How can a protein grip a surface where oily side chains sit beside charged ones? This site on the P pilus chaperone PapD mixes aromatic and aliphatic groups with acidic side chains and exposed backbone, and a binder must compensate for the water it strips from each polar group. The binder here is a nanobody. All structures and binding effects are computed estimates that await experimental confirmation.

Target sequence: MFGRIFLTSALLFSSLANALTIDSMYLVSDDRGNSIISLTNDLEQTSFVNTYISELTTDEKGNIIRNKYTEENFDDWKIITTTPRLIIEPGVSKDIGIRALCDPDSCAYDKDLMFSIVFEPSPYFEDSVSSQSSVMINYGYASLFIIPAKNQNISYTLVNRGEYILARNTGNTLLNLVIDQCSSIVKNNCRVTERLLSGRERQIKLPDHFKRDKIEVKIYNHDESYKGKQLLDLIN

Starting nanobody: EVQLVESGGGLVQPGRSLTLSCAASGFTVEDYIMGWYRQAPGKQRELVAAILYEFTIIADSVKGRFTISRDNAKNSIYLQMNSLRPEDTALYYCAAREFGRRETYWGQGTQVTVSS

Structure prediction before any mutation:
Amino acid sequence: MFGRIFLTSALLFSSLANALTIDSMYLVSDDRGNSIISLTNDLEQTSFVNTYISELTTDEKGNIIRNKYTEENFDDWKIITTTPRLIIEPGVSKDIGIRALCDPDSCAYDKDLMFSIVFEPSPYFEDSVSSQSSVMINYGYASLFIIPAKNQNISYTLVNRGEYILARNTGNTLLNLVIDQCSSIVKNNCRVTERLLSGRERQIKLPDHFKRDKIEVKIYNHDESYKGKQLLDLIN
Amino acid sequence: EVQLVESGGGLVQPGRSLTLSCAASGFTVEDYIMGWYRQAPGKQRELVAAILYEFTIIADSVKGRFTISRDNAKNSIYLQMNSLRPEDTALYYCAAREFGRRETYWGQGTQVTVSS
Repeated sequence: MFGRIFLTSALLFSSLANALTIDSMYLVSDDRGNSIISLTNDLEQTSFVNTYISELTTDEKGNIIRNKYTEENFDDWKIITTTPRLIIEPGVSKDIGIRALCDPDSCAYDKDLMFSIVFEPSPYFEDSVSSQSSVMINYGYASLFIIPAKNQNISYTLVNRGEYILARNTGNTLLNLVIDQCSSIVKNNCRVTERLLSGRERQIKLPDHFKRDKIEVKIYNHDESYKGKQLLDLIN
Repeated sequence: EVQLVESGGGLVQPGRSLTLSCAASGFTVEDYIMGWYRQAPGKQRELVAAILYEFTIIADSVKGRFTISRDNAKNSIYLQMNSLRPEDTALYYCAAREFGRRETYWGQGTQVTVSS
């Protein structure tokens, strides 16, 4: 009488993380400066989610400056979410409205308004379920939200430095940059797509296997009403 | 045609409570950004509280003591002021701003004086 097969699965103790799925990490507003984003709770437990907004600008060196919206600067807010906090049950999706507080025409914006909208899981209602130590890690998700300039001015400089493209957006609206070296033979890790915010300067690293002596870069604005192409010789 | 009428101000002792009311006409408060501002003598007007959609904003200086509410049936907003302090002494204004517009409509204000 032998019936002792214990399949002991070694259960690795995995850390629990709140996981949210957002439907877009990049949003462009409608004509009235509005949008909607959907959050989905893919976990088996209820998520509490805080939202907060930072307005993004650039300094003279092309670095991002973040100005977080708080109660103290409410009079300067240009957008709002329709709710600051959500409760999302397992497997449920909920929509959050993003509303302009001033429509673009009456606000006379001469360049893109740029925002980061953060969706941050918070500890469940009471104190943390575990200690406030490193046992549980809360992950935030951010969407880039753009209210486009009314009159788009496309202007940029691109320089091939071999290991990277030095790119500067000197216009007033976001640009998408595409470097595509995919072929029937090279199908993986062969395309670089980057967003370059108005006033931003970036060093766009190329994968090691990219051809670097001449680089073709395609440039688009948000609605592809502008389609540019530049062939860049290597400059040291 | 847009009118905001504040009421409920007065003289109160420190630590007491007071409720301000703002009755609106010419628009629906649910469709507007509604708020309470205050201005003490010699100071700039400052936000106290605002309400829009499901969002409420309370200034840090009054957080935990003041609450804003909206009654859509009465087309009104309220400011509940608890644990009043002498530094809360000010002229309190109701404000309204239509979504998508920058212009703010103001009431005439109601005086709140906190003094022993």

Numbering runs sequentially along each chain, without an antibody scheme. Every mutation is in the binder, and each candidate is compared with the reference, the best design so far.

## Candidate 1

Does the binder gain or lose affinity with Phe55 to Glu in CDR2 and Gly100 to Val in CDR3?

Result: It is predicted to lose a great deal. Phe55 rests against target Ile80, Thr83 and Pro84, while the Gly100 backbone hydrogen-bonds to target Leu101, Asp103 and Ser106. The candidate cannot be placed reliably, and either mutation could be responsible.

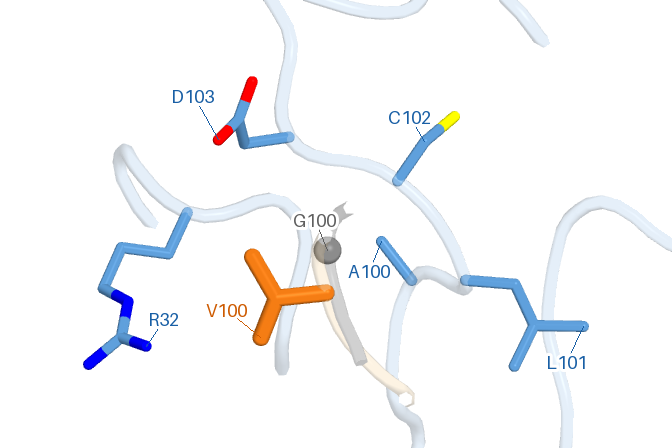
Gly100 to Val near target Leu101 and Asp103, with the old residue gray, the new one orange and the target's residues blue. Dashes in these pictures mark polar contacts in a single prediction; some don't hold up in repeat predictions, and the text doesn't count them.

## Candidate 2

How does Arg97 to Tyr in CDR3 affect the binder?

Result: It is expected to underperform the reference badly. Arg97 only grazes target Leu101, yet no convincing complex emerges with tyrosine. That slight contact does not explain the loss.

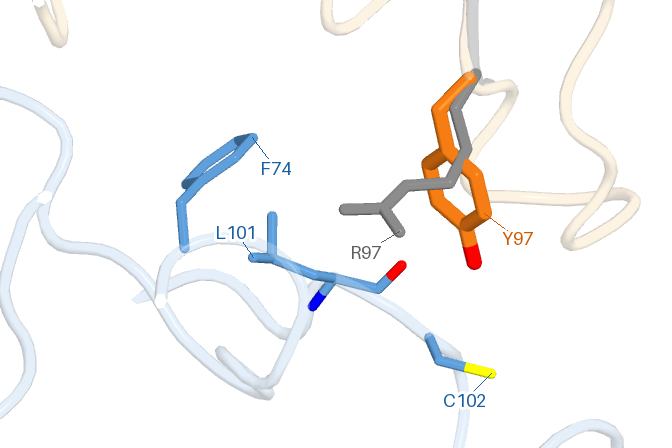
Arg97 to Tyr, overlaid on the reference pose near target Phe74 and Leu101.

## Candidate 3

Assume Tyr53 to Gln and Ile58 to Pro are introduced in CDR2. Is binding predicted to drop?

Result: Yes, it is predicted to drop steeply. Tyr53 lies against target Thr82 and Arg99, hydrogen-bonding to the latter, while Ile58 just brushes target Glu71. The candidate's placement is uncertain. Losing the ring could matter, as could proline's constraint on the backbone.

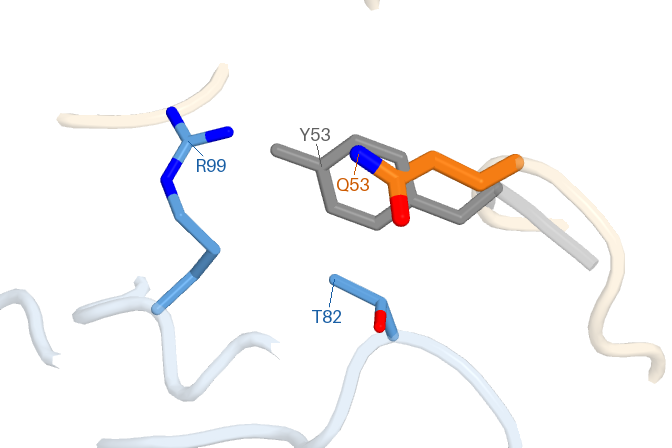
Tyr53 to Gln, overlaid on the reference pose near target Thr82 and Arg99.

## Candidate 4

Does Ile57 to Phe in CDR2 reduce affinity?

Result: Yes, it greatly reduces predicted affinity. Ile57 nestles among target Glu71, Phe74 and Trp77. Phenylalanine yields no dependable pose, suggesting that its rigid ring fits this space poorly.

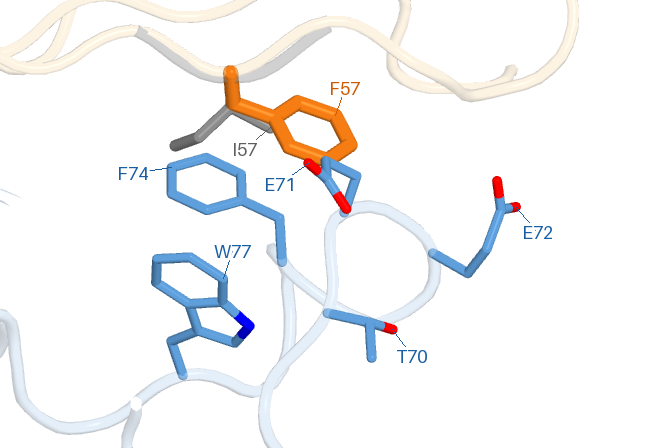
Ile57 to Phe, overlaid on the reference pose near target Glu71, Phe74 and Trp77.

## Candidate 5

What happens to affinity with Phe55 to Met?

Result: Computed affinity holds about steady, and the reference stays. Methionine keeps the contact with target Pro84 and trades target Ile80 and Thr83 for Trp77. Binder Ile33 also meets target Leu101. An aromatic ring appears dispensable at position 55.

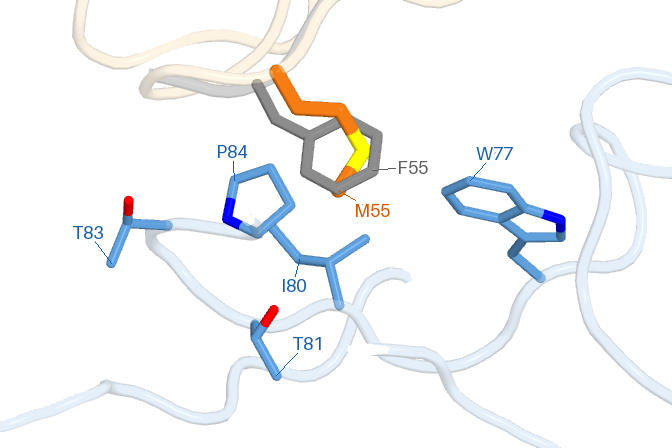
Phe55 to Met beside target Trp77, Ile80 and Pro84.

## Candidate 6

In which direction, if any, does Ala50 to Phe in CDR2 move binding?

Result: Sharply downward, by prediction. Alanine's methyl group already touches target Phe74, so a phenyl ring probably finds too little room. No trustworthy binding arrangement is found.

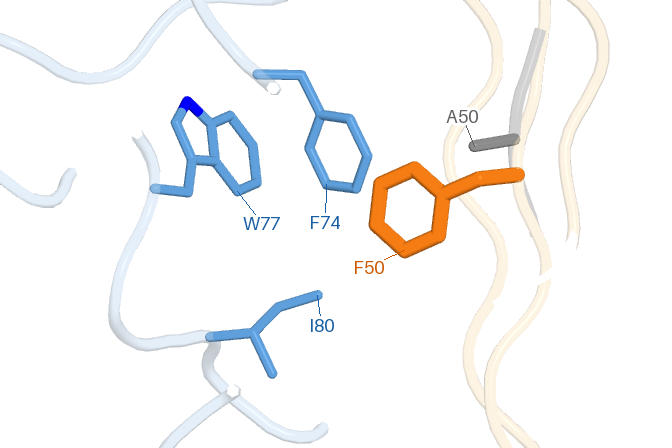
Ala50 to Phe beside target Phe74, Trp77 and Ile80.

## Candidate 7

Is affinity gained or lost with Phe99 to Ile and Thr104 to Arg, both in CDR3?

Result: The binder gains predicted affinity, and both mutations carry forward. Phe99 presses against target Leu101, whereas Ile99 only skims it and Ala100. Thr104 has no steady partner, but Arg104 forms a salt bridge with target Asp75. Elsewhere, binder Ile33 gains contact with target Phe74, and binder Ile57 loses target Trp77. The charge pair plausibly helps, but neither mutation is tested alone.

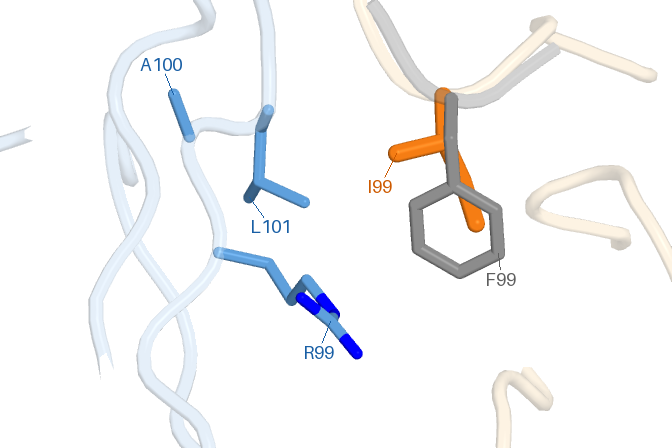
Phe99 to Ile beside target Arg99, Ala100 and Leu101.

## Candidate 8

How does the binder fare with Tyr53 to Asn and Ile57 to Asn?

Result: It is predicted to fall far short of the reference. Tyr53 covers target Ile80, Thr82 and Arg99, and Ile57 meets target Glu71 and Phe74. The candidate has no reliable pose. Small amides probably cannot replace that packing, though their separate effects are unknown.

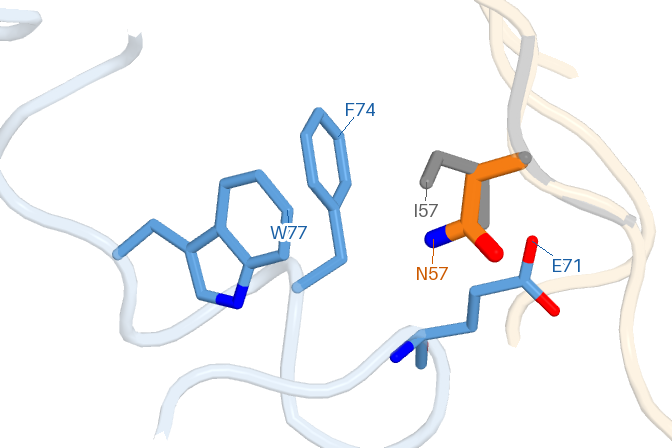
Ile57 to Asn, overlaid on the reference pose near target Glu71, Phe74 and Trp77.

## Candidate 9

Suppose Gly100 to Ser is introduced. Is binding predicted to drop?

Result: Yes, a drop is predicted. Serine touches target Asp103 but loses glycine's backbone hydrogen bonds to target Leu101, Asp103 and Ser106. Having no side chain may let the loop approach closely enough to form them.

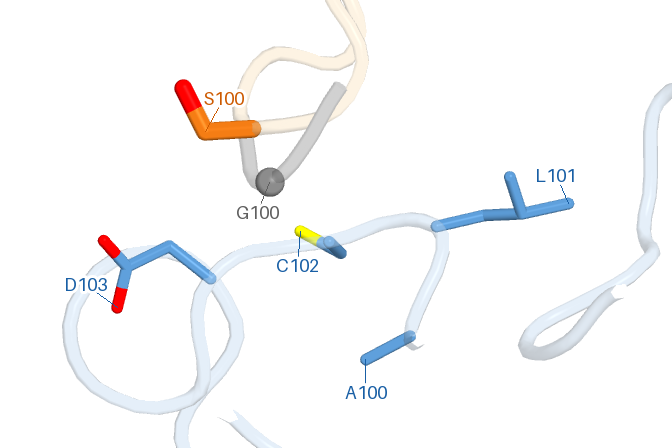
Gly100 to Ser beside target Leu101 and Asp103.

## Candidate 10

Does Gly100 to Glu reduce affinity?

Result: Yes, it reduces computed affinity. Glutamate forms a salt bridge with target Arg32, but gives up the same backbone bonds and sits near negatively charged target Asp103. Binder Phe55 also loses target Thr83. The new bridge apparently cannot cover these costs.

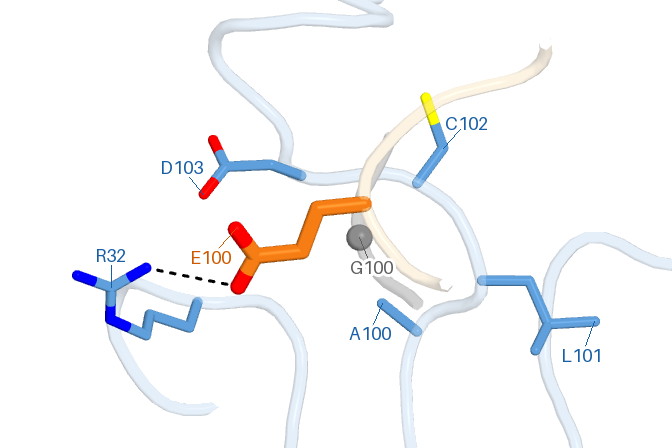
Gly100 to Glu beside target Arg32 and Asp103.

## Candidate 11

What happens to affinity when Ile58 to Tyr is introduced?

Result: Predicted affinity rises, making this the new reference. Both side chains scarcely reach target Glu71, so the benefit may be indirect. Binder Phe55 gains contact with target Phe74 and a backbone hydrogen bond with Thr82, binder Ile57 regains target Trp77, and binder Asp60 no longer lies close to like-charged target Glu72. In exchange, binder Tyr53 and Phe55 lose their packing against target Thr82 and Thr83, respectively.

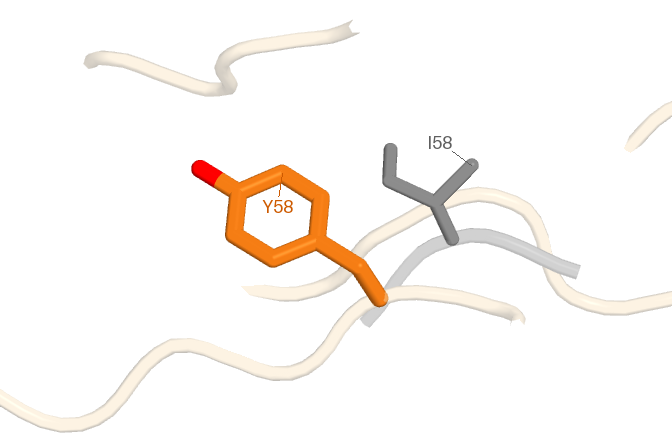
Ile58 to Tyr, with no target residue near enough to draw.

## Candidate 12

Which way, if any, does binding move with Leu52 to Phe in CDR2 and Ile99 to Trp?

Result: Downward, as modelled binding deteriorates greatly. Phe52 keeps leucine's contact with target Ile80 and adds target Arg99. Trp99 leaves target Leu101 for Arg32 and Ala100, hydrogen-bonding to the latter's backbone. These contacts do not explain the loss, though either ring may be too bulky.

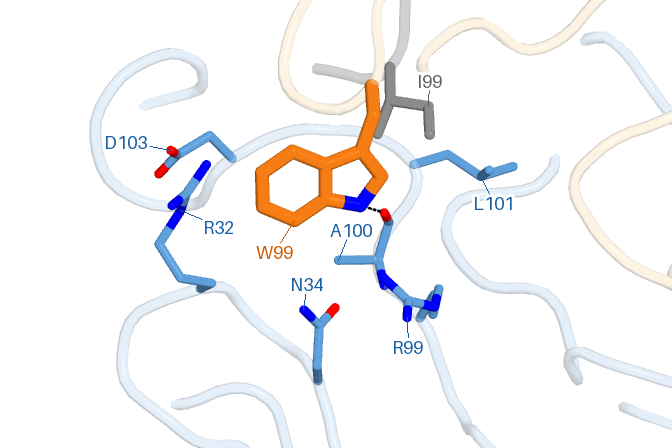
Ile99 to Trp beside target Arg32, Ala100 and Leu101.

## Candidate 13

Does the binder gain or lose affinity with Ile33 to Trp in CDR1?

Result: It loses much of its predicted affinity. Ile33 touches target Phe74, and tryptophan also reaches Trp77 and Ile80. Other gains include a salt bridge from binder Arg97 to target Asp75. However, binder Tyr37 loses its hydrogen bond and packing with Asp75, and binder Phe55 loses target Phe74. The large indole may unsettle its neighbours.

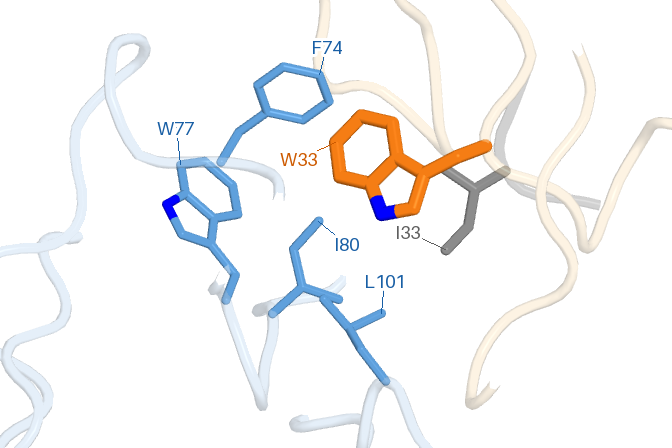
Ile33 to Trp beside target Phe74, Trp77 and Ile80.

## Candidate 14

How does Phe55 to Asn affect the binder?

Result: It is expected to outperform the reference, and replaces it. Asparagine keeps target Ile80 and Pro84, releases Phe74 and Trp77, and hydrogen-bonds to the target Thr81 backbone. The backbone bond with target Thr82 passes from binder position 55 to Glu54, and binder Tyr53 settles against target Ile80 and Thr82. Some packing against target Asp75 is lost, but so is binder Asp60's closeness to acidic target Glu71. A small neutral amide seems to suit this exposed backbone.

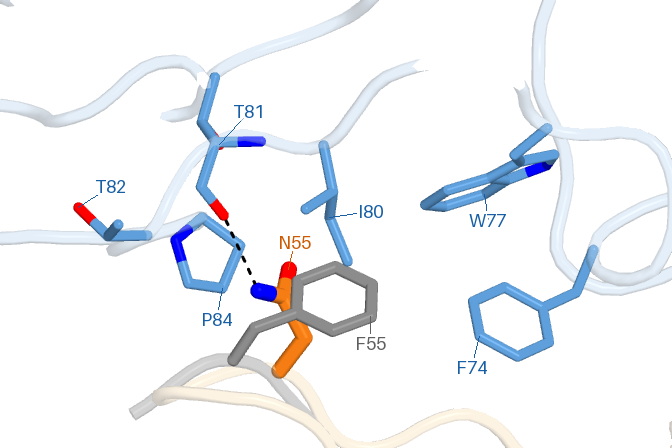
Phe55 to Asn beside target Ile80, Thr81 and Pro84.

## Candidate 15

Assume Ile57 to Tyr is introduced. Is binding predicted to drop?

Result: Yes, a large drop is predicted. Tyrosine keeps target Glu71, Phe74 and Trp77 and adds Ile80, so contacts alone do not explain it. As with phenylalanine, a ring may strain the fit.

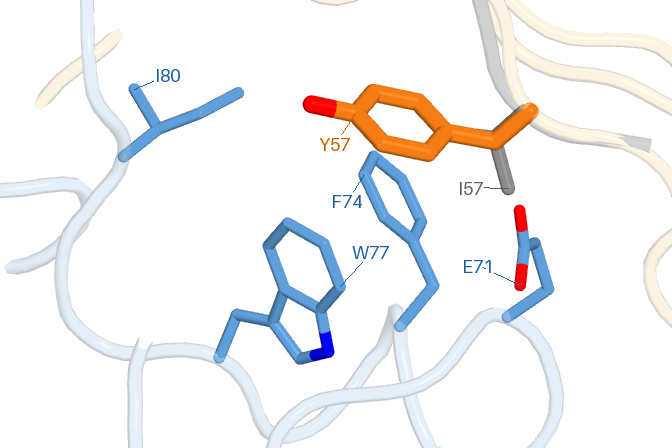
Ile57 to Tyr beside target Glu71, Phe74, Trp77 and Ile80.

## Candidate 16

Do Asn55 to Asp and Arg104 to Glu reduce affinity?

Result: Yes, they reduce predicted affinity severely. Asn55 bonds to the target Thr81 backbone and Arg104 pairs with target Asp75, whereas the candidate finds no credible pose. Aspartate lacks the amide's hydrogen-bond donor, and glutamate would likely repel Asp75. Either could contribute.

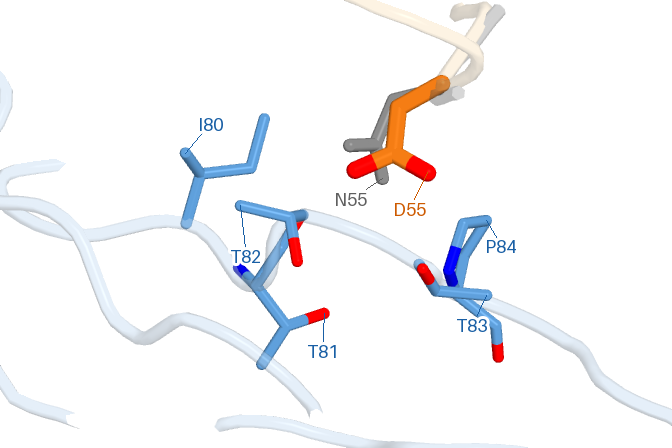
Asn55 to Asp, overlaid on the reference pose near target Ile80, Thr81 and Pro84.

## What the predictions favor

Candidate 14 is the overall best, predicted to bind far better than the start. It carries Phe55 to Asn, Ile58 to Tyr, Phe99 to Ile and Thr104 to Arg.

Final nanobody: EVQLVESGGGLVQPGRSLTLSCAASGFTVEDYIMGWYRQAPGKQRELVAAILYENTIYADSVKGRFTISRDNAKNSIYLQMNSLRPEDTALYYCAAREIGRRERYWGQGTQVTVSS

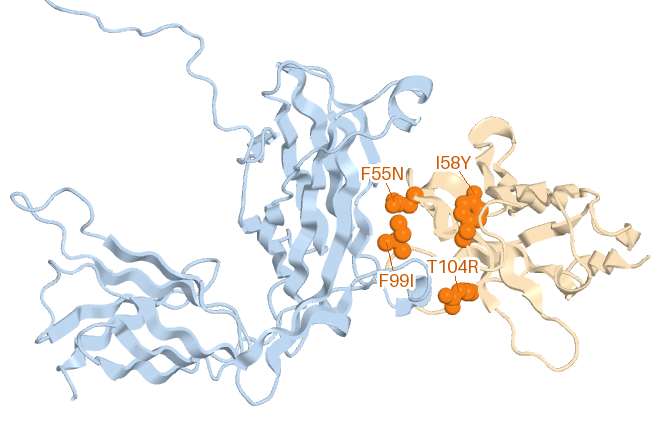
The final complex, with the target pale blue, the binder pale orange and the mutated side chains as orange spheres.

The predictions favor aliphatic binder residues around target Phe74: Ile33, Leu47, Ala50 and Ile57. Along target Ile80 to Pro84, they favor packing from binder Leu52 and Tyr53, with hydrogen bonds from Glu54 and a neutral amide at 55. Tyrosine is preferred at binder position 58, perhaps indirectly.

The target's acids suit positive or hydrogen-bonding partners, with binder Lys63 meeting Glu71 and binder Tyr37 and Arg104 meeting Asp75. Near target Leu101, the favored binder has Arg97, Ile99 and a glycine at 100 for backbone pairing.

The predictions argue against aromatic rings at binder positions 33, 50, 57 and 97, and against a side chain at 100. Acids at 55 and 104 and extra bulk at 52 and 99 also look unfavorable, though that evidence comes only from paired mutations.